# Side-chain changes in a nanobody against a YlxR family protein

The starting design was a nanobody modelled against the helices and neighbouring strand of a YlxR family protein from the Terrabacteria group.

Target sequence: MPNTQQSAKARRKGPRPRHVPQRTCVACREQTAKRTLTRIVRTPEGSVVIDPTGKMNGRGAYLCERRACWEKGLSKGLLARALNVELTTTTIEELRRYASALPDEGAEDTE

Starting nanobody: QLQLVESGGGLVQPGGSLRLSCEASGFSVSTVAMYWYRQAPGKQRELVAFILLYGFIRYADSVKGRFTISRDNAKNTVYLQMNSLRPEDTAIYYCVTLNPLTRSGEDYWGKGTPVTVSS

Folding the sequences together gives this model.
């Protein structure tokens, strides 16, 4: 059997795509480039806060910048489950207040 | 005892500026979200601006670019700098937070400071 030792002209497979973190809204479950996602983080100190930069330390979860997603994420306990934490009433109200300034359900693509 | 004391309102001509202050007692402004609301005569209260405890800021579209919210933790005070004022900015301005002592999520409101923008 011929012993063929060839250097492949095709370089080794190019860099594999890295495992890109997927950002999925916990309420609607879309991975979307169409809508901005807001990160909510449970900090190492145990606080739950909105993380607009996406760079705060802690366990994160994401919601679309859409009021319906925030209402569902809060009322159905989806956010609490994603963060593995019980949300305080004060935290829920802070998040609801933030959401009140967001577009209504159905605004999937805003100008 | 919680206290929010607004000041700095007054009468100003269109195009003018005012700086509102909200001094807090009984809690630290650095540990909670702080909000500015306003209520014009005959209208419902509307959210104007807020600053979250890590410094994230959002404005109502009607004031964006003209108003600036800020926080001075050393003075335990939140400010609302209002520039390019218009007659439709006439309202009583309230400093608001969620009551940090009760964990019930209820609002705590200051007394308000009136702002009148008129020629």
């Amino acid at each position: 059997m011929p012993n063929t030792q060839q250097s492949a002209k095709a370089r080794r497979k190019g860099p594999r795509p890295r495992h890109v973190p997927q950002r999925t809204c916990v309420a609607c479950r879309e991975q979307t480039a169409k809508r901005t996602l807001t990160r909510i983080v449970r900090t190492p100190e145990g606080s739950v806060v909105i993380d607009p930069t996406g760079k705060m330390n802690g366990r994160g979860a994401y919601l679309c910048e859409r009021r319906a997603c925030w209402e569902k994420g809060l009322s159905k306990g989806l956010l609490a489950r994603a963060l593995n934490v019980e949300l305080t009433t004060t935290t829920i109200e802070e998040l609801r207040r933030y959401a009140s300034a967001l577009p209504d359900e159905g605004a999937e693509d805003t100008e | 005892q919680l206290q929010l004391v607004e000041s700095g309102g007054g009468l100003v001509q269109p195009g003018g500026s005012l700086r509102l202050s909200c001094e807090a007692s009984g809690f630290s402004v650095s540990t909670v979200a702080m909000y500015w609301y306003r209520q014009a005569p005959g209208k419902q209260r509307e959210l104007v601006a807020f600053i979250l405890l890590y410094g994230f800021i959002r404005y109502a579209d009607s004031v964006k670019g003209r108003f600036t919210i800020s926080r001075d933790n050393a003075k335990n005070t939140v400010y609302l700098q209002m520039n390019s004022l218009r007659p439709e900015d006439t309202a009583i301005y309230y400093c608001v937070t969620l009551n940090p002592l009760t964990r019930s999520g209820e609002d705590y409101w200051g007394k308000g400071t009136p702002v009148t923008v008129s020629s």

Numbering is sequential along each chain, not by an antibody scheme. Binder Y35, Y37 and D107 surrounded target R97. CDR2 covered target V49, I50, P52, M56 and Y98 and reached E65, while CDR3 lay against target T88, T90, E93 and E94. All structures and effects reported here were computed, not measured.

## 1. Y35F/Y54L

Y35F/Y54L was predicted to bind worse than the start, which remained the working design. Binder Y35 had rested on target R97, and binder Y54 on target V49 and M56. The mutant could not be placed reliably, and either the lost hydroxyl at 35 or the lost ring at 54 may have mattered.

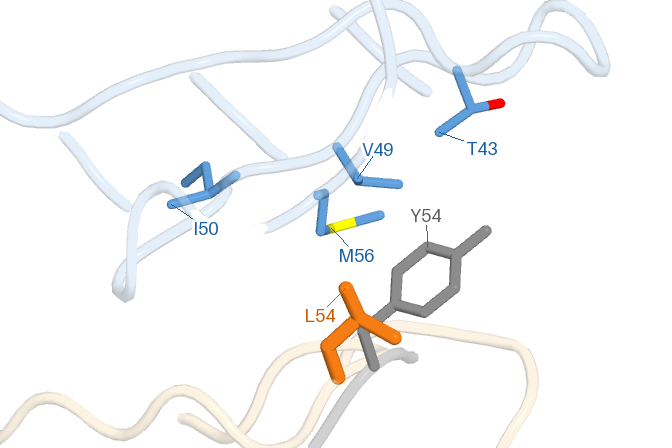
Y54L, with the old side chain gray, the new one orange and target T43, V49, I50 and M56 blue. The close-ups each come from a single predicted structure, whose polar contacts are dashed; the text counts only contacts that most of the models share.

## 2. V32E/A33R

V32E/A33R came out behind in the prediction. In CDR1, V32 had made no consistent contact and A33 had only grazed target E94. No dependable binding geometry emerged, possibly because two long, charged side chains fitted poorly where small nonpolar ones had been.

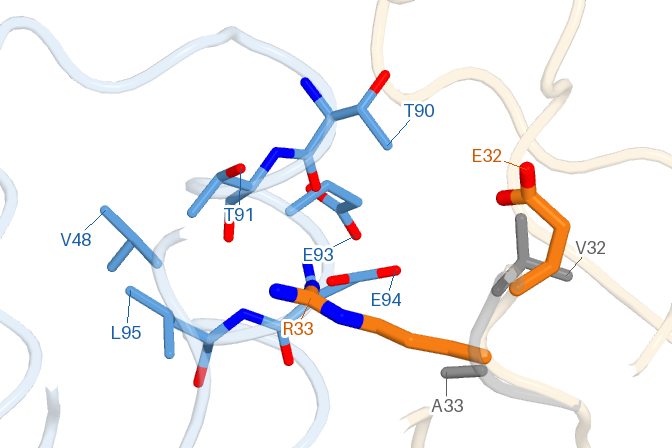
V32E/A33R laid onto the earlier pose, near target T90, E93 and E94.

## 3. F56V

F56V was expected to be a much stronger binder and became the working design. Valine kept this CDR2 position's contacts with target P52 and Y98, and binder Y54 now also reached P52. The smaller hydrophobic side chain probably let the loop settle more snugly.

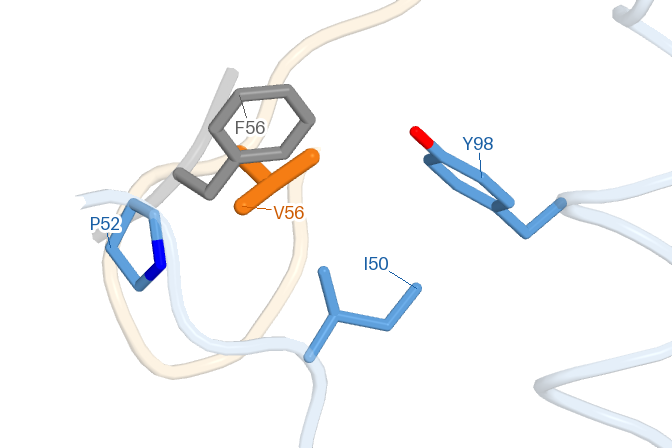
F56V beside target I50, P52 and Y98.

## 4. R58K/R103D

R58K/R103D improved predicted binding, and both changes were carried forward. In CDR2, K58 kept the salt bridge to target E65 and the packing against Y98, lost the hydrogen bond to Y98, and reached A101. In CDR3, R103 had only brushed target T89 and T90, whereas D103 leaned on T88 and hydrogen-bonded to the T89 and T90 backbone and the T90 side chain, as aspartate often does near a helix start. Binder L52 also shifted from target I50 to E94. Neither change was tested alone.

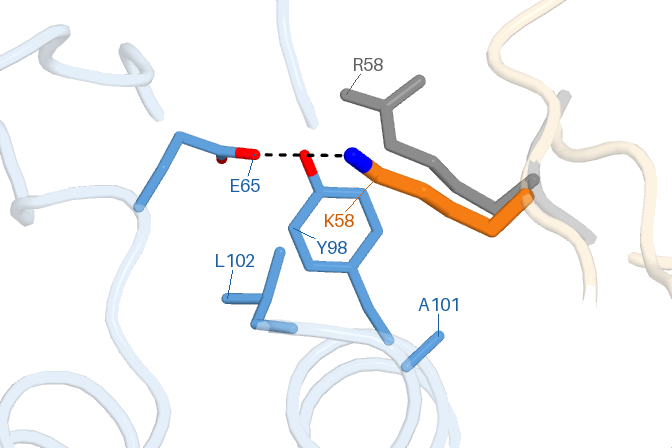
R58K among target E65, Y98, A101 and L102.

## 5. L52S

L52S sharply reduced predicted binding. L52 in CDR2 had lain against target E94, and the mutant had no reliable placement. Small, polar serine presumably left a gap where leucine had supplied nonpolar bulk.

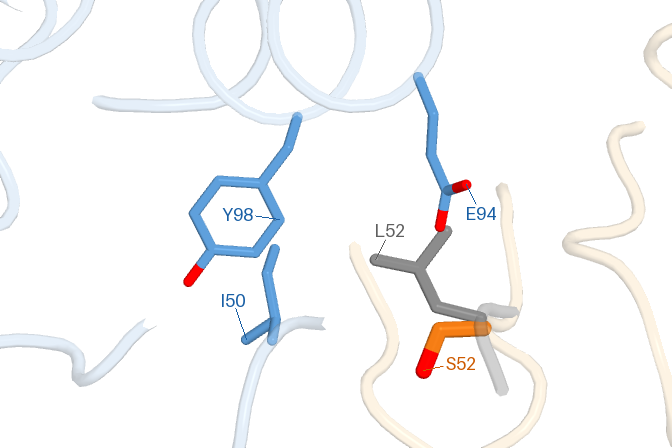
L52S overlaid on the earlier pose, with target I50, E94 and Y98.

## 6. L52T/D103L

L52T/D103L was predicted to bind far worse. It removed the leucine touching target E94 and the carboxylate bonded to target T89 and T90, leaving the complex uncertain. The resemblance to L52S suggested position 52 as a cause, although L103 may have contributed.

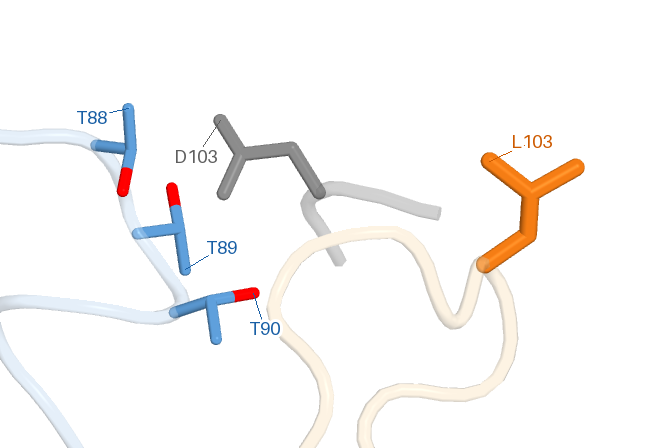
D103L superimposed on the earlier pose, near target T88, T89 and T90.

## 7. Y54F

Y54F left predicted binding essentially unchanged, and the working design kept tyrosine. Phenylalanine covered the same target residues, V49, P52 and M56, suggesting that this hydrophobic patch had little use for the hydroxyl.

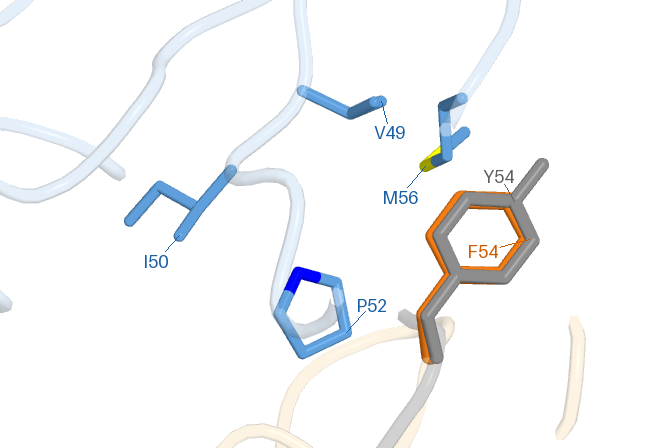
Y54F against target V49, I50, P52 and M56.

## 8. L98V/D103E

L98V/D103E was expected to be a weaker binder. In CDR3, the shorter V98 retained target T90 and E93 but no longer reached E94 or R97. E103 lost aspartate's hydrogen bonds and merely skimmed target T89. The backbone bond from binder G105 to target T90 also disappeared, so reduced packing and lost polar contacts were both plausible causes.

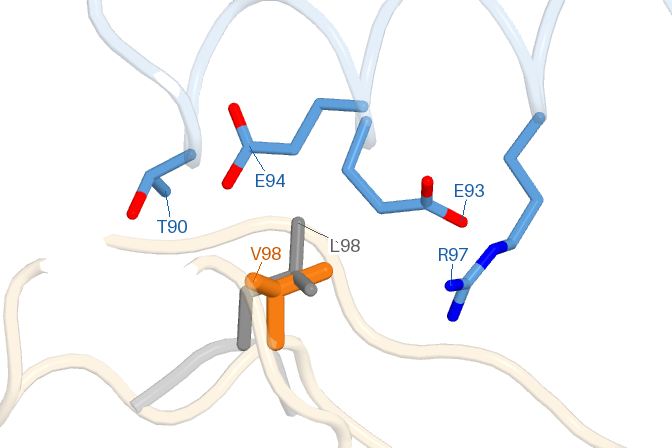
L98V facing target T90, E93, E94 and R97.

## 9. L53Y/V96Y

L53Y/V96Y came out far behind in the prediction. Binder L53 and V96 had only lightly touched target V49 and R97, respectively. The tyrosines may have been too bulky, but no trustworthy model of the complex was available to show this.

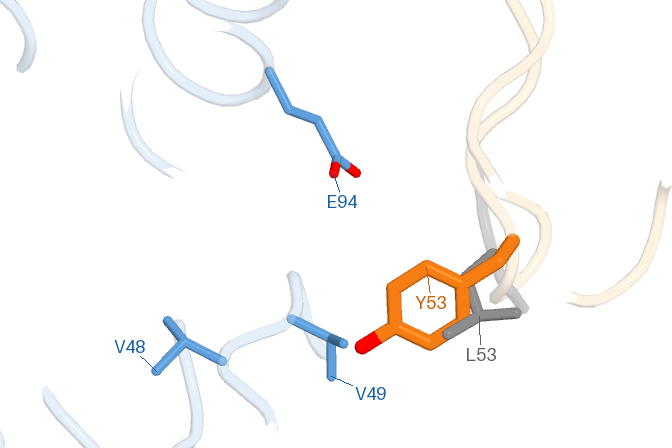
L53Y laid onto the earlier pose, with target V48, V49 and E94.

## 10. D103H

D103H came out level in the prediction and was not adopted. Histidine gave up aspartate's hydrogen bonds and its packing on target T88, keeping only a glancing contact with T90. Those interactions apparently added little net benefit.

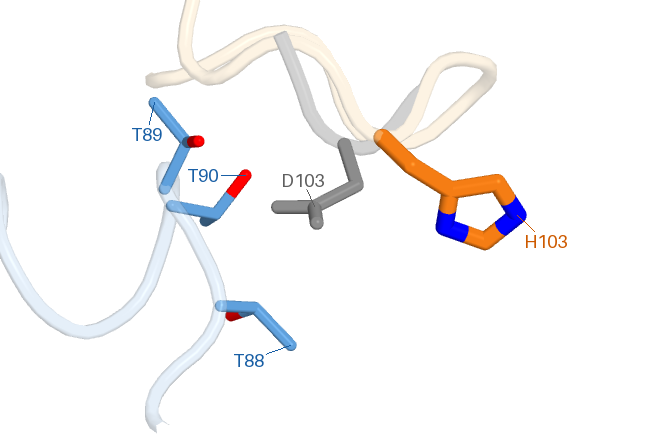
D103H beside target T88, T89 and T90.

## 11. T102R

With T102R, predicted binding was about the same, and threonine was retained. Both side chains at this CDR3 position only grazed target T90, suggesting room for a long, charged residue. Binder G105 lost its bond to T90 without evident cost.

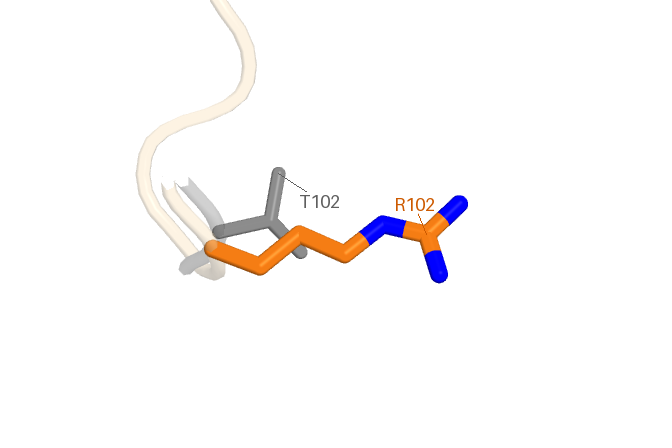
T102R, with no target residue near enough to be drawn.

## 12. Y54V/S104Y

Y54V/S104Y was predicted to bind worse. Binder V54 held target P52 but lost V49 and M56, while position 104 stayed at the fringe. CDR3 hydrogen bonds to target T89 and T90 were also rearranged. Poorer coverage of the hydrophobic patch was a likely cause, though not isolated here.

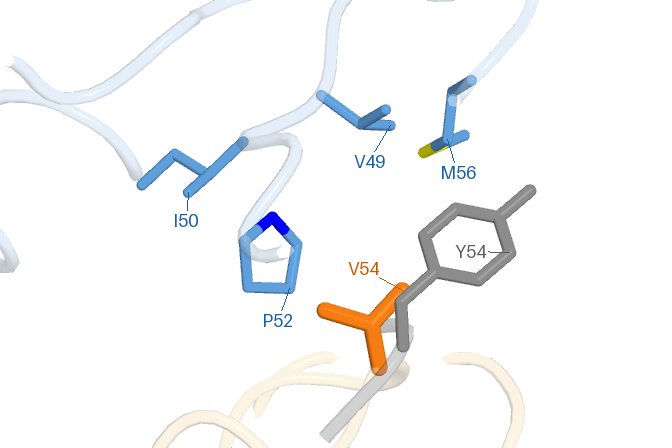
Y54V near target V49, I50, P52 and M56.

## 13. Y35F/L98E

Y35F/L98E greatly reduced predicted binding, and the mutant could not be positioned with confidence. Binder Y35 had touched target R97, and binder L98 had spanned target T90, E93, E94 and R97. Glutamate may have been repelled by E93 and E94, although Y35F, also present in mutant 1, could have shared responsibility.

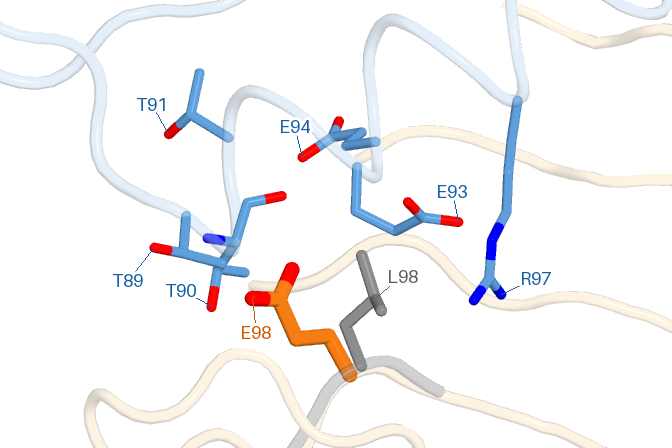
L98E overlaid on the earlier pose, facing target T90, E93, E94 and R97.

## 14. T102H/D107W

T102H/D107W was expected to be a much weaker binder and gave no dependable complex. Tryptophan could not replace the salt bridge between binder D107 and target R97. Since position 102 had tolerated arginine, D107W was the likelier cause.

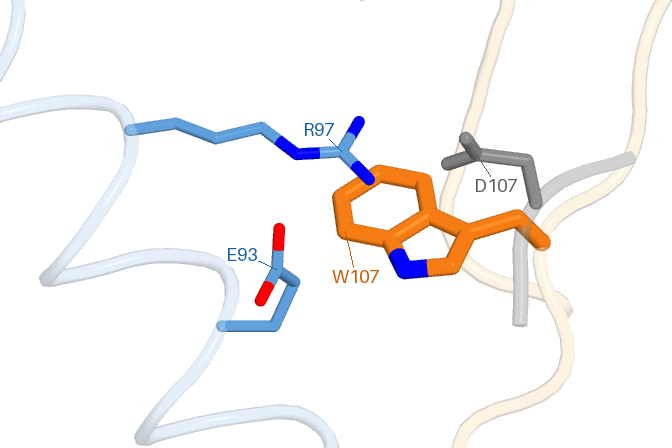
D107W superimposed on the earlier pose, beside target E93 and R97.

## 15. Y54G

Y54G came out behind in the prediction. The ring had covered target V49, P52 and M56, whereas glycine scarcely reached V49. Binder L53 now leaned on V49, but binder F50, K58 and G105 lost contacts with target R97, A101 and T90, respectively. The ring thus appeared to help seat the wider interface.

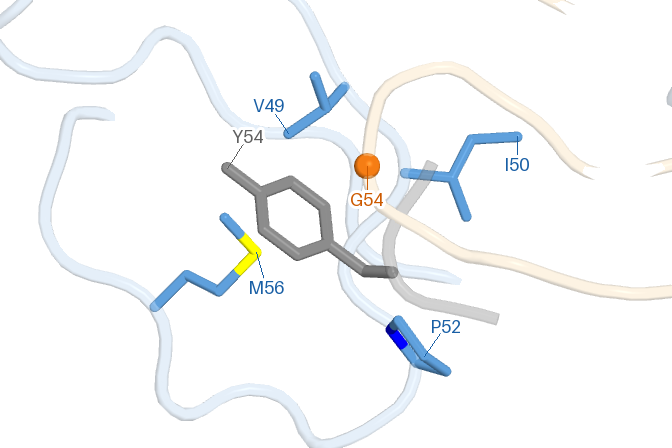
Y54G with target V49, I50, P52 and M56.

## 16. V56P/D107K

V56P/D107K was predicted to bind far worse, with no reliable placement. Binder V56 had touched target P52 and Y98, and proline may have distorted CDR2. Lysine at 107 reversed the charge that had paired with target R97, probably turning attraction into repulsion.

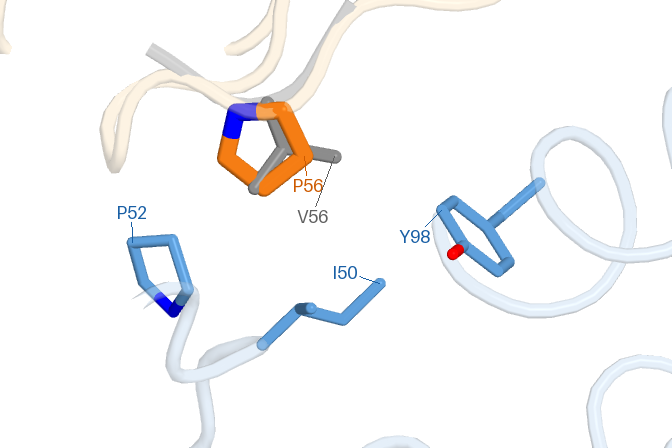
V56P laid onto the earlier pose, near target I50, P52 and Y98.

## 17. D103K

D103K left predicted binding about unchanged and was not carried forward. A backbone hydrogen bond to target T90 replaced aspartate's contacts with T88, T89 and T90. As with histidine, the result suggested that this position did not need a negative charge.

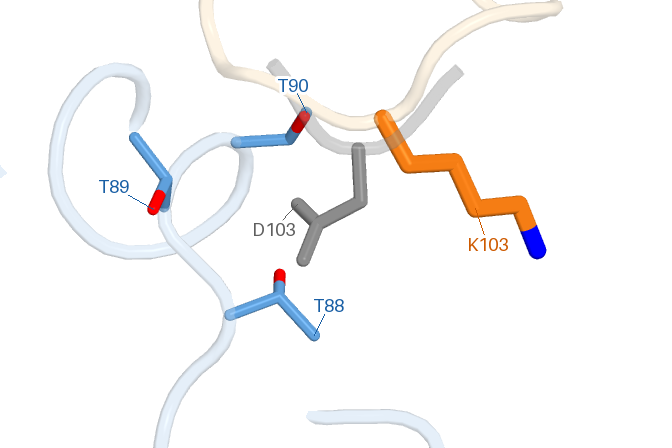
D103K next to target T88, T89 and T90.

## The final design and what the target wants

The best design overall was F56V/R58K/R103D, which had a confidently modelled interface and was predicted to bind far better than the start.

Final nanobody: QLQLVESGGGLVQPGGSLRLSCEASGFSVSTVAMYWYRQAPGKQRELVAFILLYGVIKYADSVKGRFTISRDNAKNTVYLQMNSLRPEDTAIYYCVTLNPLTDSGEDYWGKGTPVTVSS

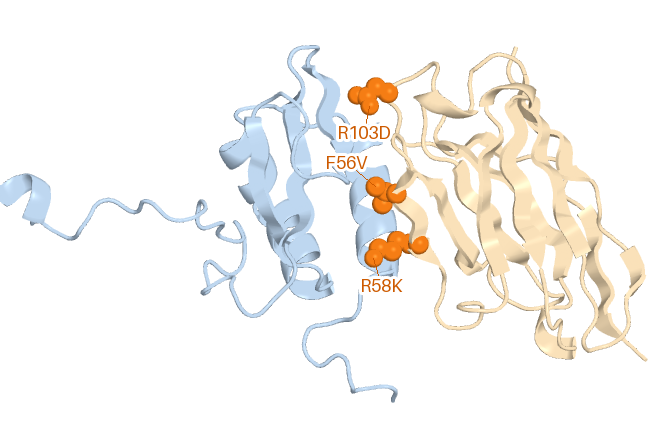
The final complex, with the target pale blue, the binder pale orange and the F56V/R58K/R103D side chains as orange spheres.

The predictions favored well-fitted hydrophobic side chains in CDR2: a compact valine at 56 against target P52 and Y98, an aromatic ring at 54 over target V49, P52 and M56, and leucine at 52. Paired changes gave less direct support for leucine at 98 along the target helix, aspartate at 107 opposite target R97, and lysine at 58 near target E65. Binder Y35, Y37 and F50 also met R97, but their individual contributions were untested.

Binder position 102 accepted arginine, and 103 accepted histidine or lysine, despite the hydrogen bonds lost. The predictions disfavored small polar residues at 52 and removal of the ring at 54. They also went against double mutants that placed an acid at 98, removed the acid at 107, put charges at 32 and 33, or added bulk at 53 and 96.